Student: How does the starting design sit on its target, an SMI1/KNR4 family protein from Aeromonas?

The target sequence is: MMDIFLGNFNMQGLKYPEKYISFLKDPSSKSFEPWMMLAHDEEDVDAWHKILHKQYPVYSLIPFAKYMANDDVACFDLKNGDIVIINSFSTIDCSCHGTYPDFGKWLTAATAEYESWNDEDE

The starting minibinder, of 66 residues, is: RLRRQIKEVYKILASKNIRLIKLRVEYLDSDGERKERAARQIPPLIVEFLEYRAIFEALMAELAAQ

Predicted structure:
Amino acid sequence: MMDIFLGNFNMQGLKYPEKYISFLKDPSSKSFEPWMMLAHDEEDVDAWHKILHKQYPVYSLIPFAKYMANDDVACFDLKNGDIVIINSFSTIDCSCHGTYPDFGKWLTAATAEYESWNDEDE
Amino acid sequence: RLRRQIKEVYKILASKNIRLIKLRVEYLDSDGERKERAARQIPPLIVEFLEYRAIFEALMAELAAQ
């Protein structure tokens, strides 16, 4: 049905959250503006892995979504299981724009933003 | 209307974001002249992106004031 590309990341013995996998299987995840889920395109997954590895080589970050209206990337932080939002244009270590305690909390916020973007001007 | 303008600027930002990603990957995957060419294209595209981002943020602020 839908192609999902999780990438060849070293997950360090951890598993992707079930809510993340379930969301990727939902067709709505392919149109989720302003966030773009990376796992729907193998080239996007590979591209962001390379970019993050060069920018933050000392962090164990797995990118999963890109905010297309700015330079933010959402990542699983393998160190503690949180979601971290990083600035993709930054060259400074520790360039973190925020965190969520888990994927579910990120997804709730991202869904609210998607719904706000789809309001009609009537 | 304002929401339509915001969505139009968003499409420009998204398009430039895609171009930046491709250039950054080419920079990382190449060497020599191809790497230098990608490196020269990235800064001006970032400047363009930030200019449209400023327009986007101003429009979003105007919407919030309504």
């Amino acid at each position: 049905m839908m192609d999902i590309f999780l990438g060849n990341f070293n997950m360090q013995g951890l598993k992707y959250p079930e809510k993340y996998i379930s969301f990727l299987k939902d067709p709505s995840s392919k149109s989720f503006e302003p966030w773009m889920m990376l796992a729907h395109d193998e080239e996007d997954v590979d591209a962001w892995h390379k970019i993050l590895h060069k920018q933050y080589p000392v962090y164990s970050l797995i990118p999963f979504a890109k905010y297309m209206a700015n330079d933010d990337v959402a990542c699983f932080d393998l160190k503690n299981g949180d979601i971290v939002i990083i600035n993709s244009f930054s060259t400074i270590d520790c360039s973190c724009h925020g965190t969520y305690p888990d994927f579910g909390k990120w997804l709730t916020a991202a869904t609210a933003e998607y719904e706000s973007w789809n309001d009609e001007d009537e | 209307r304002l929401r339509r303008q915001i969505k139009e600027v968003y499409k420009i930002l998204a398009s430039k974001n895609i171009r930046l990603i491709k250039l950054r990957v080419e920079y990382l995957d190449s060497d020599g002249e191809r790497k230098e060419r990608a490196a020269r294209q990235i800064p001006p595209l970032i400047v363009e992106f930030l200019e449209y981002r400023a327009i986007f943020e101003a429009l979003m602020a105007e919407l919030a004031a309504q």

Tutor: All the structures and outcomes here are computed, not measured. The binder uses two helices. The first runs from the target's Trp117, across its Met68 loop, to its helix bearing Lys50 and Ile51. The second meets the target's Ala69, Asn70, Asp71 and Phe89. This design is our initial baseline.

Student: What if the binder's Tyr10 and Leu20, both in the first helix, change to Phe?

Tutor: Tyr10 sits among the target's Glu33, Pro34, Met68, Ala69 and Trp117, while Leu20 touches its Phe89. Predicted affinity decreases sharply, and the mutant cannot be placed reliably. The missing hydroxyl or the added bulk at position 20 could be responsible.

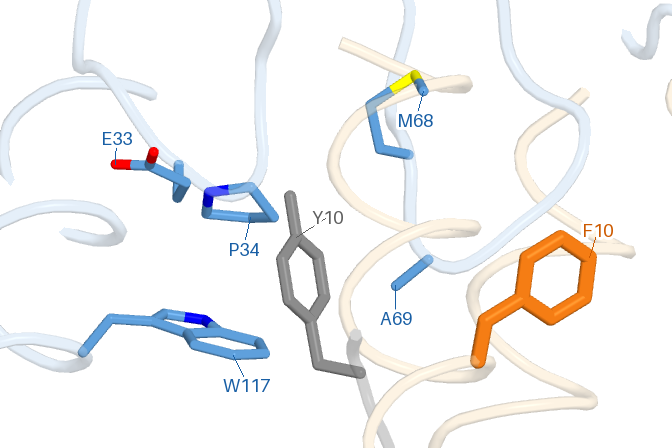
Tyr10 to Phe, overlaid on the earlier pose, with the old side chain gray, the new one orange, and target residues including Pro34, Met68 and Trp117 blue. Here and below, any dashes link polar atoms that lie close in one sampled model; only those that persist from model to model count as bonds in the text.

Student: And Leu20 to Val alone, beside the target's Phe89?

Tutor: That is expected to hurt. Valine still reaches Phe89, but the salt bridge from binder Arg53 to target Asp71 disappears. Valine suits helices less well than leucine and may shift the fit.

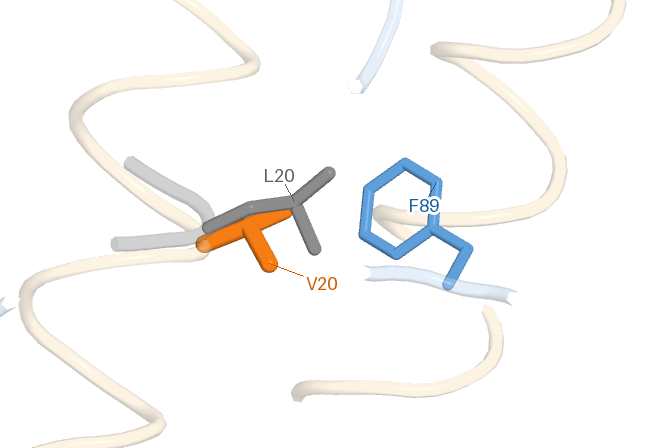
Leu20 to Val beside target Phe89.

Student: In the second helix, what about Ile46 to Arg with Arg53 to Glu?

Tutor: Ile46 has no lasting contact, while Arg53 touches target Asn70 and pairs with Asp71. Predicted affinity increases, making this mutant the baseline. Arg46 takes over the Asp71 salt bridge and lies against target Phe89, and Glu53 keeps the Asn70 contact. Position 46 may be the better place for a positive charge, though the changes are not separated here.

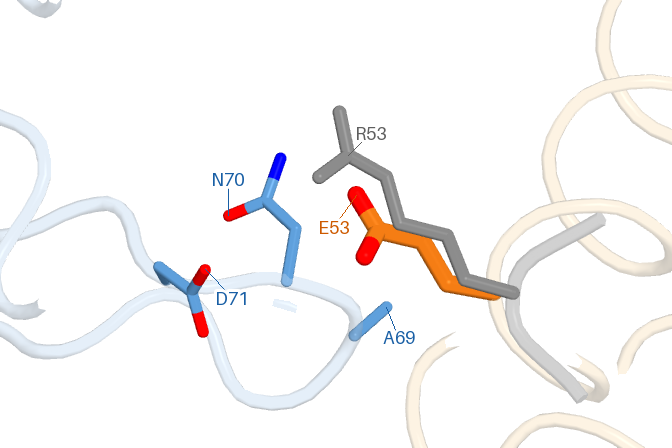
Arg53 to Glu near target Ala69, Asn70 and Asp71.

Student: Binder Asp29 forms a salt bridge with target Lys50. What does Asp29 to Asn do?

Tutor: Predicted affinity decreases. Asparagine only grazes the target's Glu43 and Lys50. Since it is similar in size but neutral, the charge probably matters.

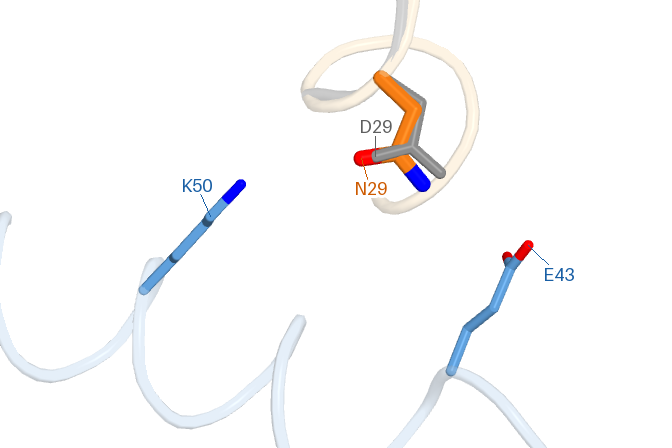
Asp29 to Asn near target Glu43 and Lys50, with the old binder overlaid on the new pose.

Student: How about Tyr10 to Ser with Ala14 to Lys?

Tutor: Tyr10 spans the target from Pro34 to Trp117, and Ala14 touches its Met68. The pair is expected to hurt. Ser10 retains only Trp117, while Lys14 reaches target Met36 and Met68. Losing the ring's broad packing is a plausible cause, but the lysine may contribute.

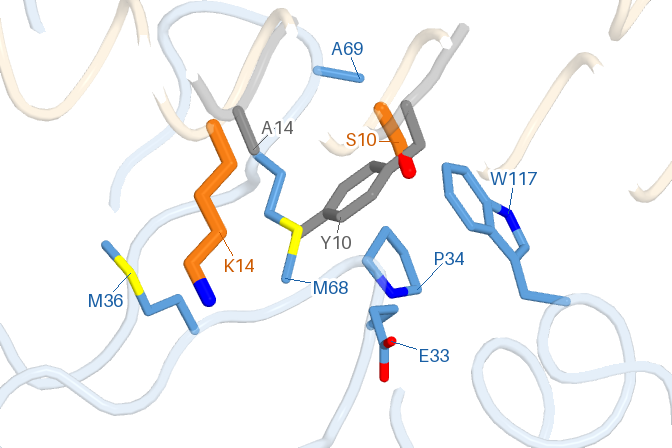
Tyr10 to Ser and Ala14 to Lys among target Pro34, Met36, Met68 and Trp117.

Student: What happens with Ile6 to Tyr and Leu28 to Gly?

Tutor: Ile6 touches target Trp117, and Leu28, far along the same helix, rests on target Lys50, Ile51 and Lys54. Predicted affinity decreases. Tyr6 keeps its partner, but Gly28 merely brushes Lys54. Glycine removes a nonpolar surface and tends to loosen helices, which may explain the result.

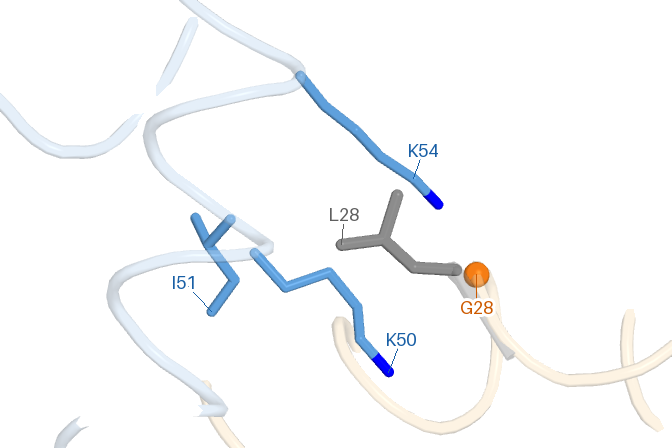
Leu28 to Gly opposite target Lys50, Ile51 and Lys54.

Student: And Glu53 to Phe with Met60 to Lys, in the second helix?

Tutor: Glu53 touches target Asn70, and Met60 lies against target Glu113 and Trp117. This mutant is expected to hurt. Phe53 adds contact with target Ala69, and Lys60 trades methionine's packing for a salt bridge to Glu113. These contacts alone don't say which change is costly.

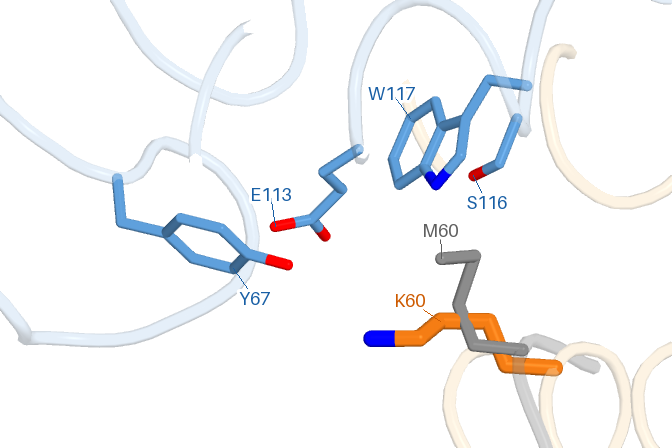
Met60 to Lys near target Tyr67, Glu113 and Trp117.

Student: What about Lys7 to Met with Asn17 to Val?

Tutor: Lys7 touches the target's Trp117 and Asn118 and pairs with its Asp119. Asn17 hydrogen-bonds to the target backbone at Met68 and Asn70. Predicted affinity decreases greatly, leaving no dependable binding arrangement. Valine's side chain cannot make those hydrogen bonds and methionine has no charge, so both losses may count.

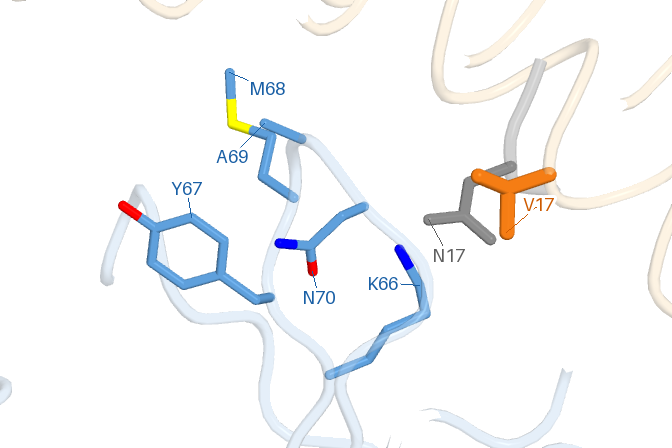
Asn17 to Val beside the target stretch from Lys66 to Asn70.

Student: Suppose we take Lys7 to Ser, along with Phe49 to Tyr?

Tutor: Lys7 sits at target Trp117 through Asp119, and Phe49, in the second helix, covers target Ala69 and Asn70. Together the changes are expected to hurt. Tyr49 gains a hydrogen bond to the Asn70 backbone, but Ser7 makes no lasting contact, and several binder residues leave Trp117. Those losses seem to outweigh the new bond.

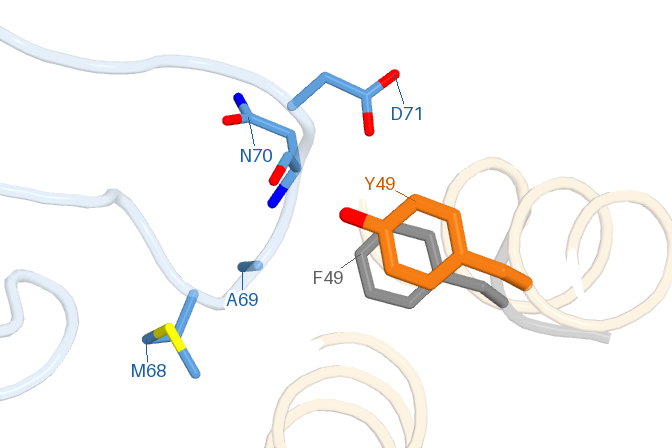
Phe49 to Tyr near target Ala69, Asn70 and Asp71.

Student: What does Lys7 to Asn do alone, at that same target patch?

Tutor: Predicted affinity decreases. Asn7 scarcely reaches target Trp117, and the salt bridge is gone. This single change suggests that lysine's length, charge or both are useful.

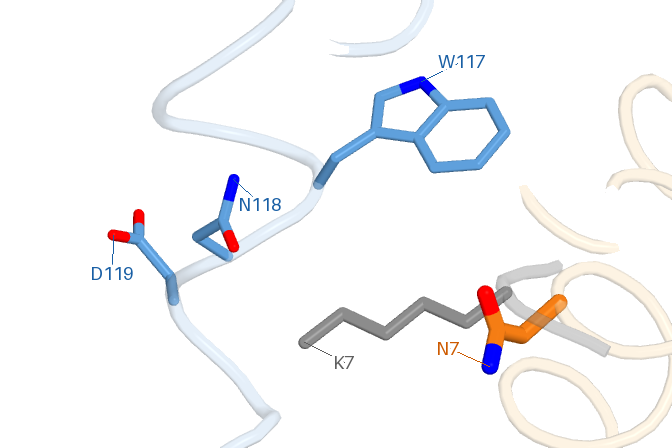
Lys7 to Asn beside target Trp117, Asn118 and Asp119.

Student: And Val25 to Asn with Phe49 to Tyr?

Tutor: Val25 rests on the target helix at Ala47 and Ile51, and Phe49 on its loop at Ala69 and Asn70. The combination is expected to hurt. Asn25 keeps only Ala47, while Tyr49 again bonds to the Asn70 backbone. A polar residue may suit that nonpolar helix patch poorly, but tyrosine could also be a liability in both mutants containing it.

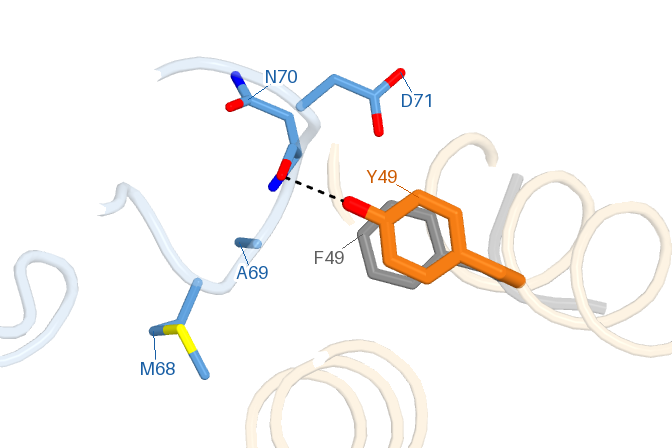
Phe49 to Tyr against the target loop from Met68 to Asp71.

Student: How do Arg3 to Val and Phe56 to Leu fare?

Tutor: Arg3 hydrogen-bonds to the target backbone at Ser116 and touches Trp117, while Phe56 meets target Ala69. There is a decrease in predicted affinity. Val3 touches target Glu120 instead, Leu56 makes only glancing contact, and binder Lys7 and Met60 leave Trp117. The shorter side chains probably cover this region less well.

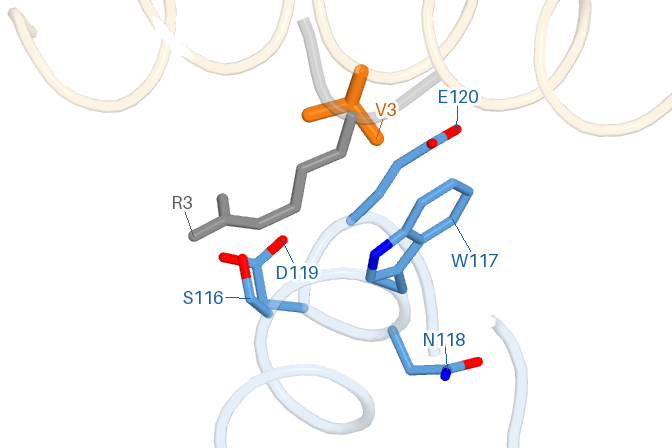
Arg3 to Val near target Ser116, Trp117 and Glu120.

Student: What about Met60 to Lys alone, where methionine touches target Glu113 and Trp117?

Tutor: Predicted affinity is essentially unchanged, and the baseline keeps methionine. Lys60 pairs with Glu113 and hydrogen-bonds to target Tyr67, perhaps offsetting lost packing on Trp117. That points to Glu53 to Phe as the costly change in the earlier pair.

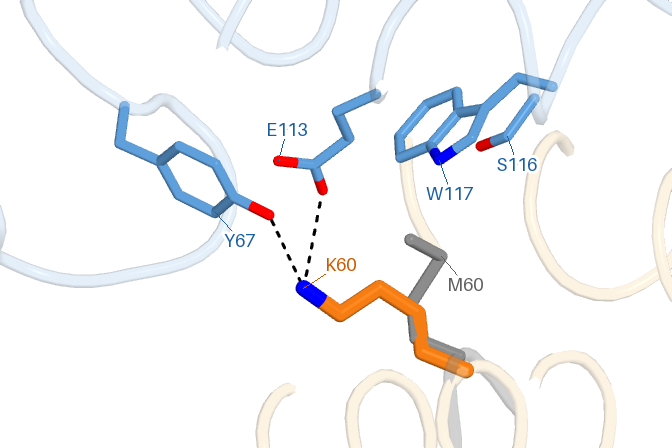
Met60 to Lys among target Tyr67, Glu113 and Trp117.

Student: Binder Arg46 pairs with target Asp71 and lies against Phe89. What follows from Arg46 to Asn?

Tutor: It is expected to hurt badly, and the binder's placement becomes uncertain. Short, neutral asparagine probably cannot replace either interaction, which supports an important role for Arg46 in this baseline.

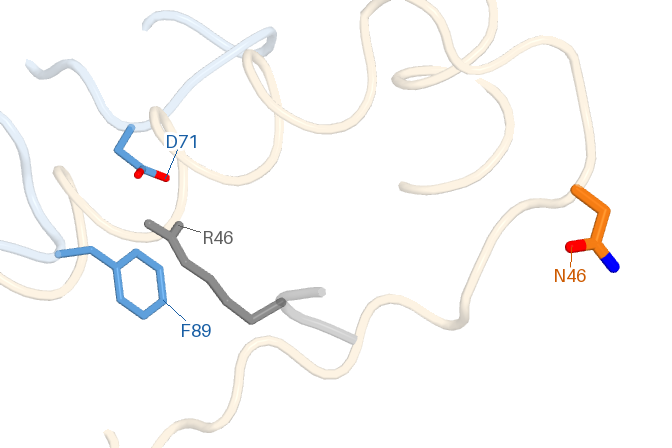
Arg46 to Asn, overlaid on the earlier pose, near target Asp71 and Phe89.

Student: And Leu13 to Ala, where the first helix touches target Ala69?

Tutor: Predicted affinity increases, so Ala13 joins the baseline. It only brushes target Met68, but binder Phe56 gains contact with target Tyr67. Less bulk may let the surrounding residues settle better against the loop.

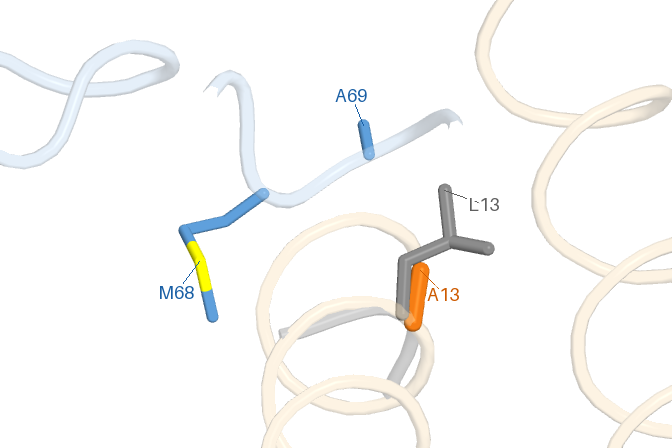
Leu13 to Ala beside target Met68 and Ala69.

Student: What about Arg19 to Glu with Glu53 to Asn?

Tutor: Arg19 has no regular target partner. Glu53 touches target Asn70, close to the similarly charged Asp71. Predicted affinity decreases. Glu19 stays out of contact, while Asn53 removes the like-charge pairing and hydrogen-bonds to the target's Ala69 backbone. The contacts don't explain this outcome.

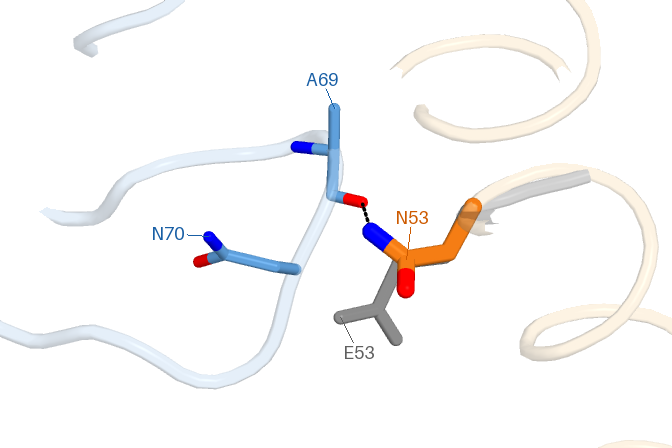
Glu53 to Asn beside target Ala69 and Asn70.

Student: And Arg1 to Ser with Ile21 to Thr?

Tutor: Arg1, at the binder's tip, has no stable target contact, and Ile21 touches target Trp48. The pair is expected to help, and both changes enter the baseline. Ser1 remains free, Thr21 keeps Trp48, and binder Tyr10 gains a hydrogen bond to the target's Pro34 backbone. A small adjustment in fit may be responsible, but neither change can be credited alone.

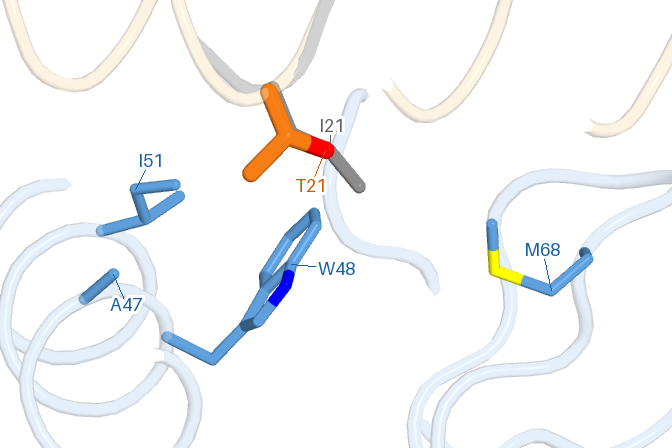
Ile21 to Thr near target Ala47, Trp48, Ile51 and Met68.

Student: Which design comes out best overall?

Tutor: The one combining Arg1 to Ser, Leu13 to Ala, Ile21 to Thr, Ile46 to Arg and Arg53 to Glu. Its predicted affinity increases greatly over the start, and its interface is modelled with confidence.

Its sequence is: SLRRQIKEVYKIAASKNIRLTKLRVEYLDSDGERKERAARQIPPLRVEFLEYEAIFEALMAELAAQ

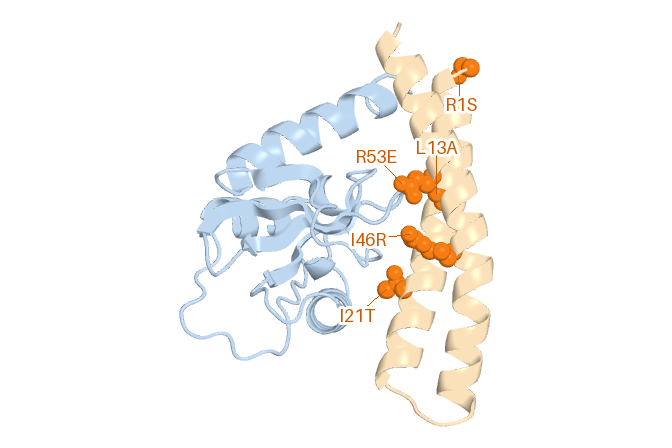
The whole final complex, with the target pale blue, the binder pale orange, and side chains that differ from the start as orange spheres.

Student: So what does this target want from a binder?

Tutor: The clearest preferences in the predictions are for charged residues: Arg46 reaching target Asp71 and Phe89, Asp29 facing target Lys50, and a long Lys7 beside target Trp117. Asparagine is disfavored at all three.

Paired changes suggest, less firmly, keeping Tyr10 for broad aromatic packing, Asn17 for hydrogen bonds to the target loop's backbone, nonpolar Val25 and Leu28 against the target helix, and Arg3 and Phe56 around target Trp117. The predictions also favor small Ala13, Leu over Val at binder position 20, and Glu over Phe at 53.

They argue against shortening the side chains that reach the target's main patches, and against judging a change by one added hydrogen bond or salt bridge, which can come at the expense of packing elsewhere.